User: The target is a phage head closure protein from Listeria. Where does this nanobody sit on it?

Target: MEIGQLDTRITFNKKVQRKDDNGELKKVLAPTFSCWAEVRRATAKEFKEAEGRSTKITFAVRQQQQKKIETDMVITFEGGNFEVVETLPDYRKKELFLIKGELVEW

Starting nanobody: QVQLQESGGGLVQPGGSLRLSCAASGFTISFVVMSWVRQAPGEGREWVSSIFMAIGIIYYADSVKGRFTIARDNVKNTLYLLMDSLKSDDTAVYYCARFMATASSRSIDYWGQGTQVTVSS

In silico complex, binder last:
């Protein structure tokens, strides 16, 4: 069963402004919700064409999560932060929704 | 400031082994993509191997699969390339590189100075 592949917990965050200890406004991440996902790696071809530069990961989630997801969100996964770059339906598994995230230093 | 320093290169016979090290400072290697790239004389740079540290995903170029192993030591903040069954066409300067985007910009590439590997009979 393909849905059993959603074995990874990821957290979606909004970017918010908060004052730091010096009173300056800084953008920080505020958790909004978490859900189960399948982590899909770049293909070997994509990675070779990027000469090892690919920092993108595709997350597949249940289609029902789509309405909660905004393109300015950041996904936290395994201590890394992934800025949403693109979202699209999974035309192969139509019960899934795909989010392409790019690893960023936050 | 981010710095990468490679070491462990040398002269070795075909079939031999070497371990390259890349000491990182100014950042923690756990949350970035780290790569090994090599450049033979008169040629362009050739990607060798990468590790996506946060999730432990490892990729190898076809030319080195089964012979090279990328590894890390998070306590020492050091990346390794274990090279076995070396061939003459593995002769190159080997670079350690960090590839990452920032939250507000595109990728920033950091490279070490390189370490020479020479495979010669």

Reply: It covers a helix bearing target F47, the loop around R53, and strands including I57 and L103. The binder's CDR2 meets the helix and hydrophobic strand residues, while CDR3 pairs with the backbone of target E105. Numbering runs sequentially along each chain, without an antibody scheme. Every structure and binding outcome here is computed, not measured.

User: Tell me if F31L, I55V, A103R and I108Y compromise binding.

Reply: They don't; they strengthen predicted binding, making this the running best. Binder I108 has no steady contact, whereas Y108 lies against target R53 and hydrogen-bonds to the E51 backbone. That may outweigh what is lost, though no replacement is isolated: V55 keeps target I57 but drops F77, and L31 and R103 only graze the target.

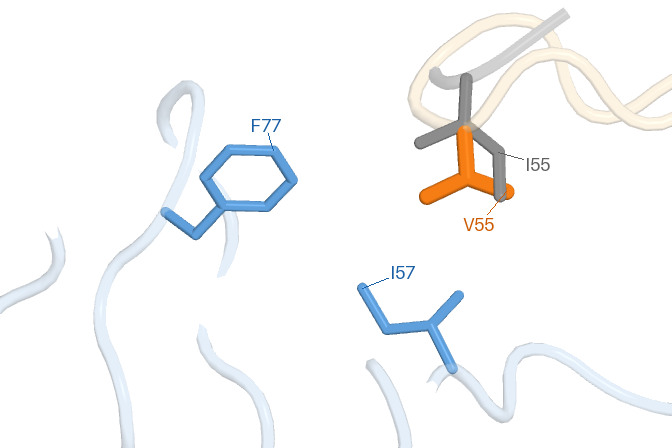
I55V beside target I57 and F77, with the old binder laid onto the new pose, the old side chain gray, the new orange and target residues blue. In every panel, a dashed line is a polar contact in that particular model; the text counts only contacts that most of the models share.

User: Can the F52L, I57A, F99Y, M100R variant out-bind the running best?

Reply: No, it is predicted to tie and isn't kept. Y99 adds a hydrogen bond to the target's R53 backbone, and R100 a salt bridge to target E105. The smaller L52 and A57 lose target L103 and F47 respectively, so gains and losses may cancel.

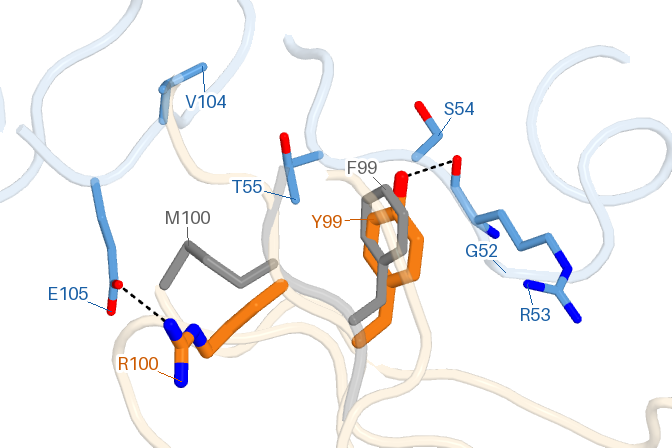
F99Y and M100R with target G52 to T55, V104 and E105.

User: Do S35H and A101M push affinity up or down?

Reply: Far down, in the prediction. Binder S35 skims target G52, and A101 pairs with the target's E105 backbone. Larger side chains may crowd these spots, but the variant has no reliable pose to confirm that.

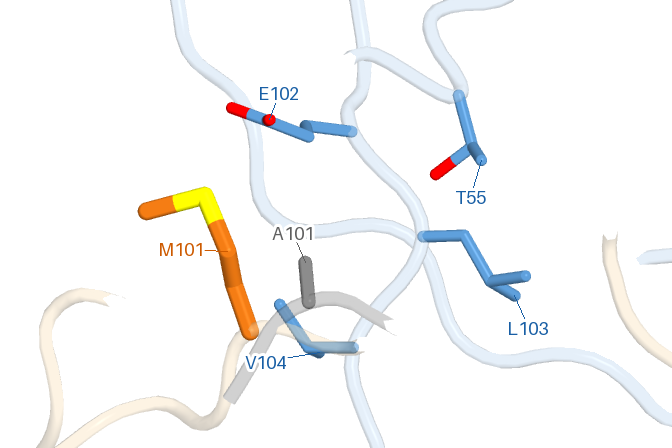
A101M with target T55 and E102 to V104.

User: Briefly: S35F, F52T, F99T and binding?

Reply: They severely impair predicted binding and leave the placement uncertain. Threonines replace rings that rest on target T55 and L103 (binder F52) and R53 to T55 (binder F99). Lost packing or added bulk at binder position 35 could be responsible.

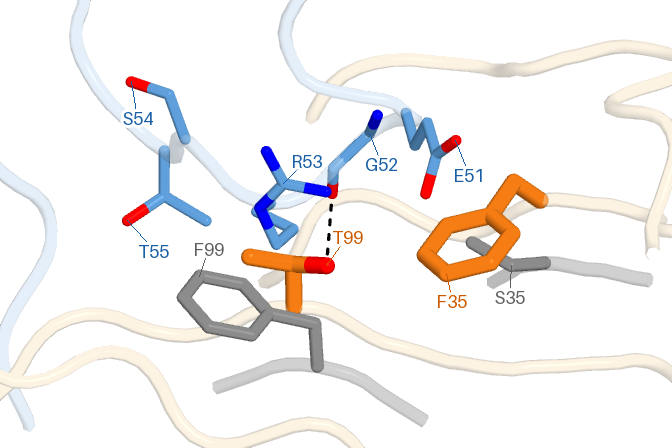
F99T and S35F with target E51 to T55.

User: Say what A54L, V55Y, R103Y and R106K do to the interaction.

Reply: They loosen the modelled interaction. In the running best, V55 touches target I57 and R106 forms a salt bridge with target E102. Tyrosine may be too large, or lysine too short, but no dependable pose settles it.

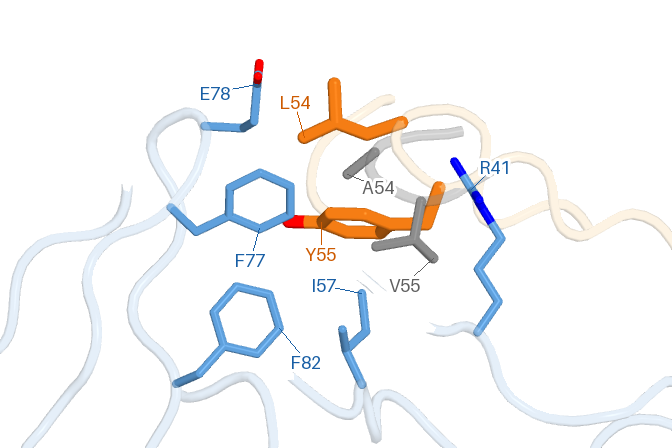
V55Y and A54L with target R41, I57, F77, E78 and F82.

User: Tell me if A54I, F99Y and A101V compromise binding.

Reply: They don't; predicted binding is far stronger, and this becomes the running best. Where A54 only brushes target F77, I54 nestles against target F77, F82 and L103. V101 keeps the backbone bond and adds packing on target E102 and V104, while Y99 hydrogen-bonds to the target's R53 backbone. The branched side chains plausibly fill space that alanine leaves empty, though the credit belongs to the set.

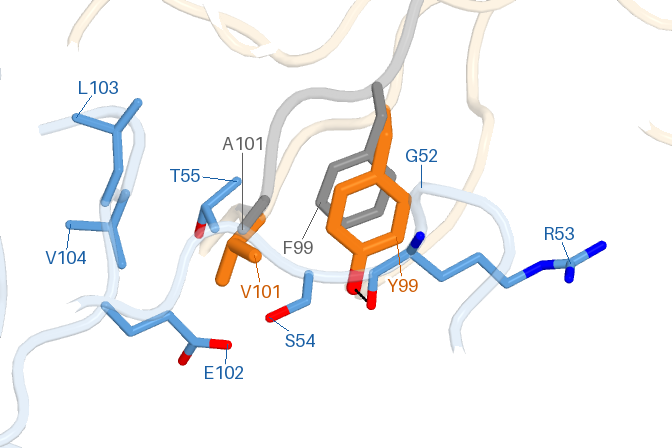
F99Y and A101V with target G52 to T55 and E102 to V104.

User: Can the V32M, V55Y, I57N, T102H variant out-bind the running best?

Reply: No, it is predicted to fall far short, without a convincing pose. Binder V55 lies against target R41 and I57, and the binder's own I57 against target R41 and F47. A bulky ring and a polar amide may suit that patch poorly, but the other replacements could also matter.

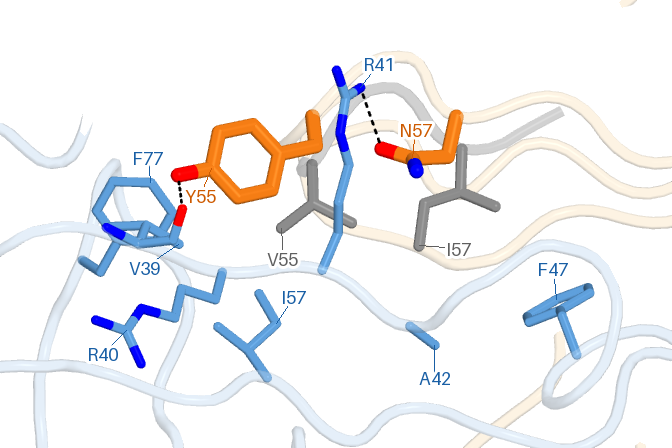
V55Y and I57N with target V39 to A42, F47, I57 and F77.

User: I'd welcome your opinion on whether V33A, Y99F and R106Y push affinity up or down.

Reply: Sharply down, as computed, and the pose is unresolved. Alanine offers target F47 and G52 less surface, phenylalanine lacks Y99's hydroxyl, and Y106 cannot form a salt bridge with target E102. Earlier running bests carry F99, so that replacement alone seems an unlikely explanation.

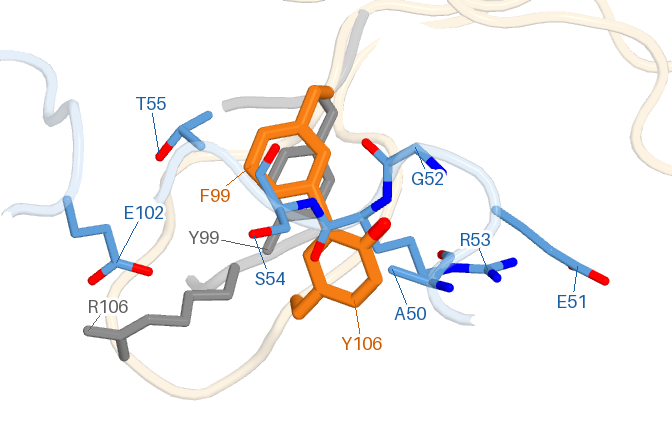
Y99F and R106Y, laid onto the earlier design's pose, with target A50 to T55 and E102.

User: Briefly: I57V, Y99R and binding?

Reply: They greatly impair predicted binding, and no trustworthy pose emerges. V57 trims a side chain touching target R41 and F47. R99 replaces a ring lying on target R53 with a like charge, which seems the likelier problem.

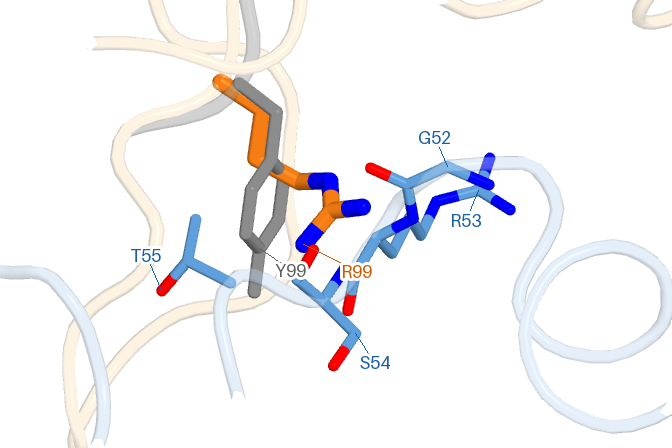
Y99R, laid onto the earlier design's pose, with target G52 to T55.

User: Say what V33A, F52N and V101L do to the interaction.

Reply: They are expected to loosen it greatly. Binder V33 and F52 both contact target F47, and their replacements remove hydrophobic surface. Leucine may also fit target E102 and V104 less well than valine, although the new contacts cannot be placed.

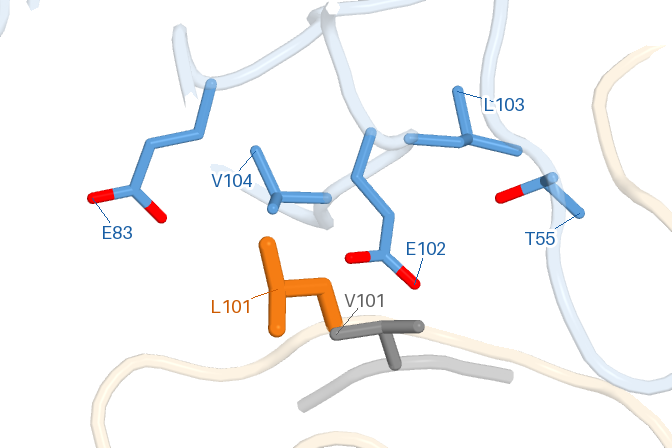
V101L with target T55, E83 and E102 to V104.

User: Tell me if S30R and I57A compromise binding.

Reply: They don't; they strengthen modelled binding and join the running best. S30 makes no lasting contact, but the long, positive R30 reaches target E78, forming a salt bridge and a hydrogen bond to its backbone. A57 keeps target R41 and gives up F47, which binder W47 now contacts, while Y59 gains a bond to the target's A42 backbone. Either replacement could contribute.

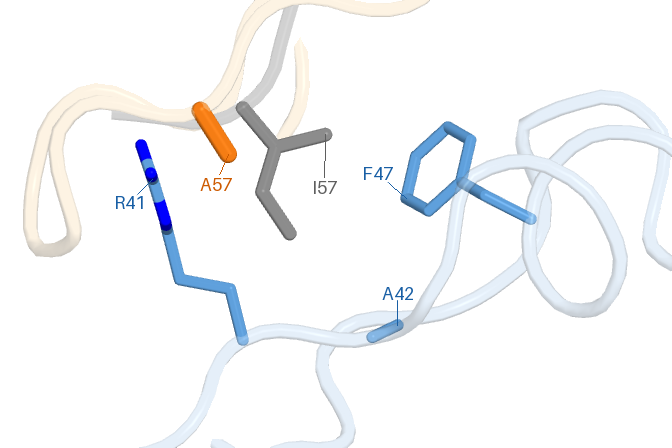
I57A with target R41, A42 and F47.

User: Can the Y59S, Y99W, Y108H variant out-bind the running best?

Reply: No, its predicted binding falls short. All three tyrosines' hydrogen bonds to the target backbone disappear, a plausible cause. S59 touches target F47 and K48 but loses A42 and A44, W99 retains only packing on target R53, and H108 has no steady contact.

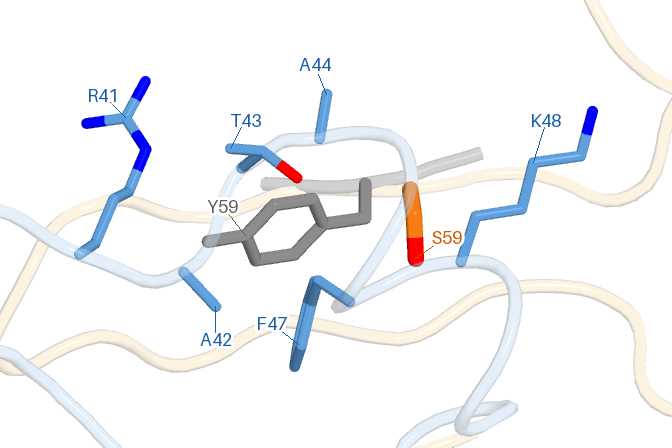
Y59S with target R41 to A44, F47 and K48.

User: Do V32Y, F52L, V101G and R103S push affinity up or down?

Reply: Far down, by prediction. G101 loses valine's packing, and its backbone bond moves from target E105 to L103, suggesting that flexible glycine lets CDR3 slip. S103 leaves target W106, L52 and Y32 make only glancing contact, and binder R106 loses its salt bridge.

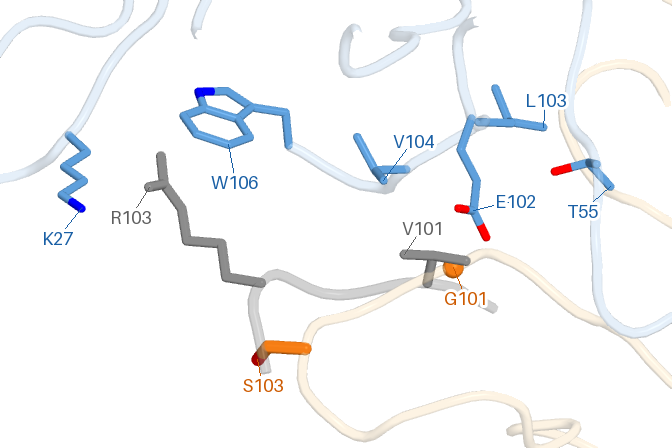
V101G and R103S with target K27, T55, E102 to V104 and W106.

User: Briefly: V33A, F52K, I54N, Y59F and binding?

Reply: They badly impair computed binding, with no clear pose. Lysine and asparagine replace hydrophobic side chains facing target I57, L103 and F82, where burying polar groups is probably costly. A33 also offers target F47 less surface, and F59 lacks the hydroxyl for bonding to target A42.

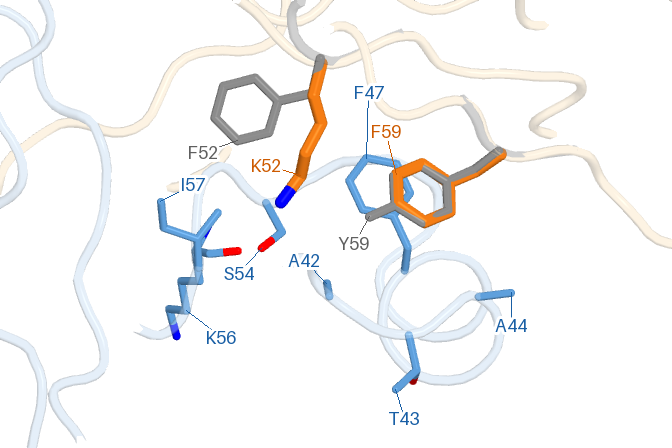
Y59F and F52K, laid onto the earlier design's pose, with target A42 to A44, F47, S54, K56 and I57.

User: Say what S50N, Y59R and R106L do to the interaction.

Reply: They loosen the predicted interaction drastically. Binder S50 and Y59 both touch target F47, where a larger amide and a charged chain may fit poorly, and leucine cannot pair with target E102's charge. The pose is too uncertain to separate these possibilities.

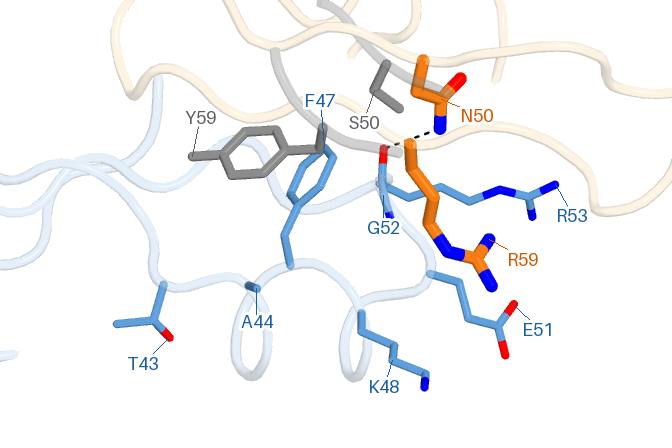
Y59R and S50N with target T43, A44, F47, K48 and E51 to R53.

User: Can the V33L, F52L variant out-bind the running best?

Reply: No, it roughly ties in the prediction and isn't carried forward. L33 maintains contact with target F47, while L52 keeps target T55 but loses I57 and L103. Staying hydrophobic may be enough here.

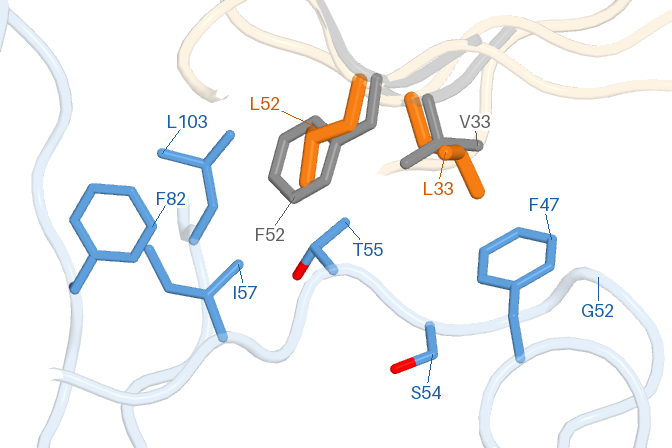
F52L and V33L with target F47, G52, S54, T55, I57, F82 and L103.

User: Would V33L, G56N and R103G push affinity up or down?

Reply: Neither direction, the prediction suggests, so the running best stands. L33 adds target T55, and N56 preserves the backbone bond to target R41. G103 loses packing on target W106 but removes a positive charge near target K27, perhaps an even trade.

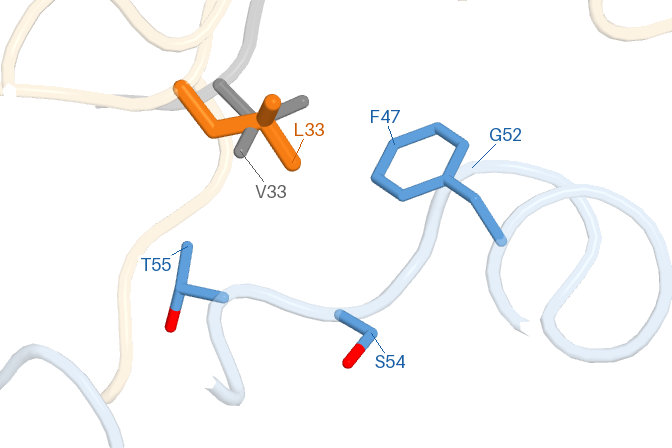
V33L with target F47, G52, S54 and T55.

User: Briefly: Y59R, Y99T and binding?

Reply: They heavily impair predicted binding, leaving no credible pose. Y59 hydrogen-bonds to target A42 and covers A44 and F47, while Y99 bonds to target R53 and lies along its loop. Probably neither replacement reproduces that combination of flat ring and well-placed hydroxyl.

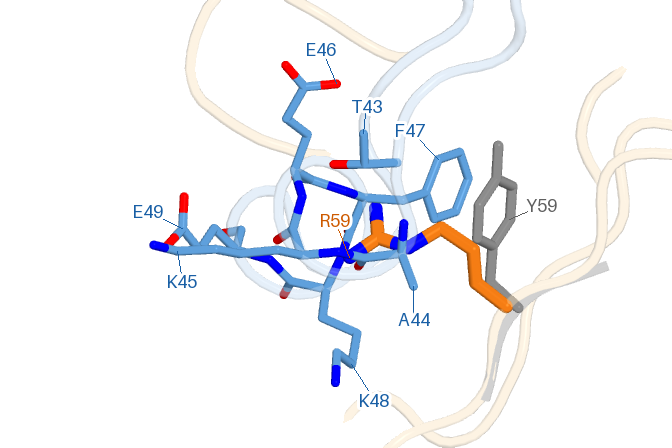
Y59R, laid onto the earlier design's pose, with target T43 to E49.

User: Which design is best overall?

Reply: The one carrying S30R, F31L, A54I, I55V, I57A, F99Y, A101V, A103R and I108Y. It is predicted to bind far better than the start, with a confidently modelled interface.

Final nanobody: QVQLQESGGGLVQPGGSLRLSCAASGFTIRLVVMSWVRQAPGEGREWVSSIFMIVGAIYYADSVKGRFTIARDNVKNTLYLLMDSLKSDDTAVYYCARYMVTRSSRSYDYWGQGTQVTVSS

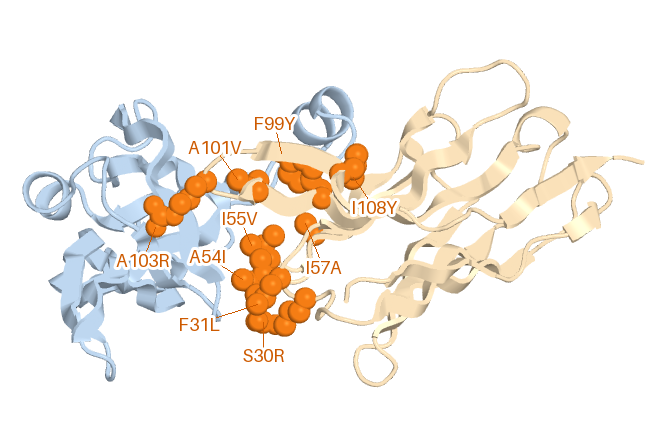
The final complex, with the target pale blue, the binder pale orange and side chains that differ from the start as orange spheres.

User: What does this target want from a binder?

Reply: The predictions favor tyrosines at binder positions 59, 99 and 108, each packing against the target while hydrogen-bonding to its backbone. They favor hydrophobic side chains at 33 for target F47, at 52 for target T55 and L103, and at 54 for target F82. Compact valines suit 55 and 101, the latter pairing with the target's E105 backbone. Arginines at 30 and 106 complement target E78 and E102. Leucine appears tolerable at binder 33 and 52, as do alanine at 57 and glycine at 103.

They disfavor polar replacements at binder 52, bulk at 35 or 55, alanine at 33, glycine or longer chains at 101, and giving up those tyrosines or R106. Because every variant combines replacements, each of these preferences remains an inference.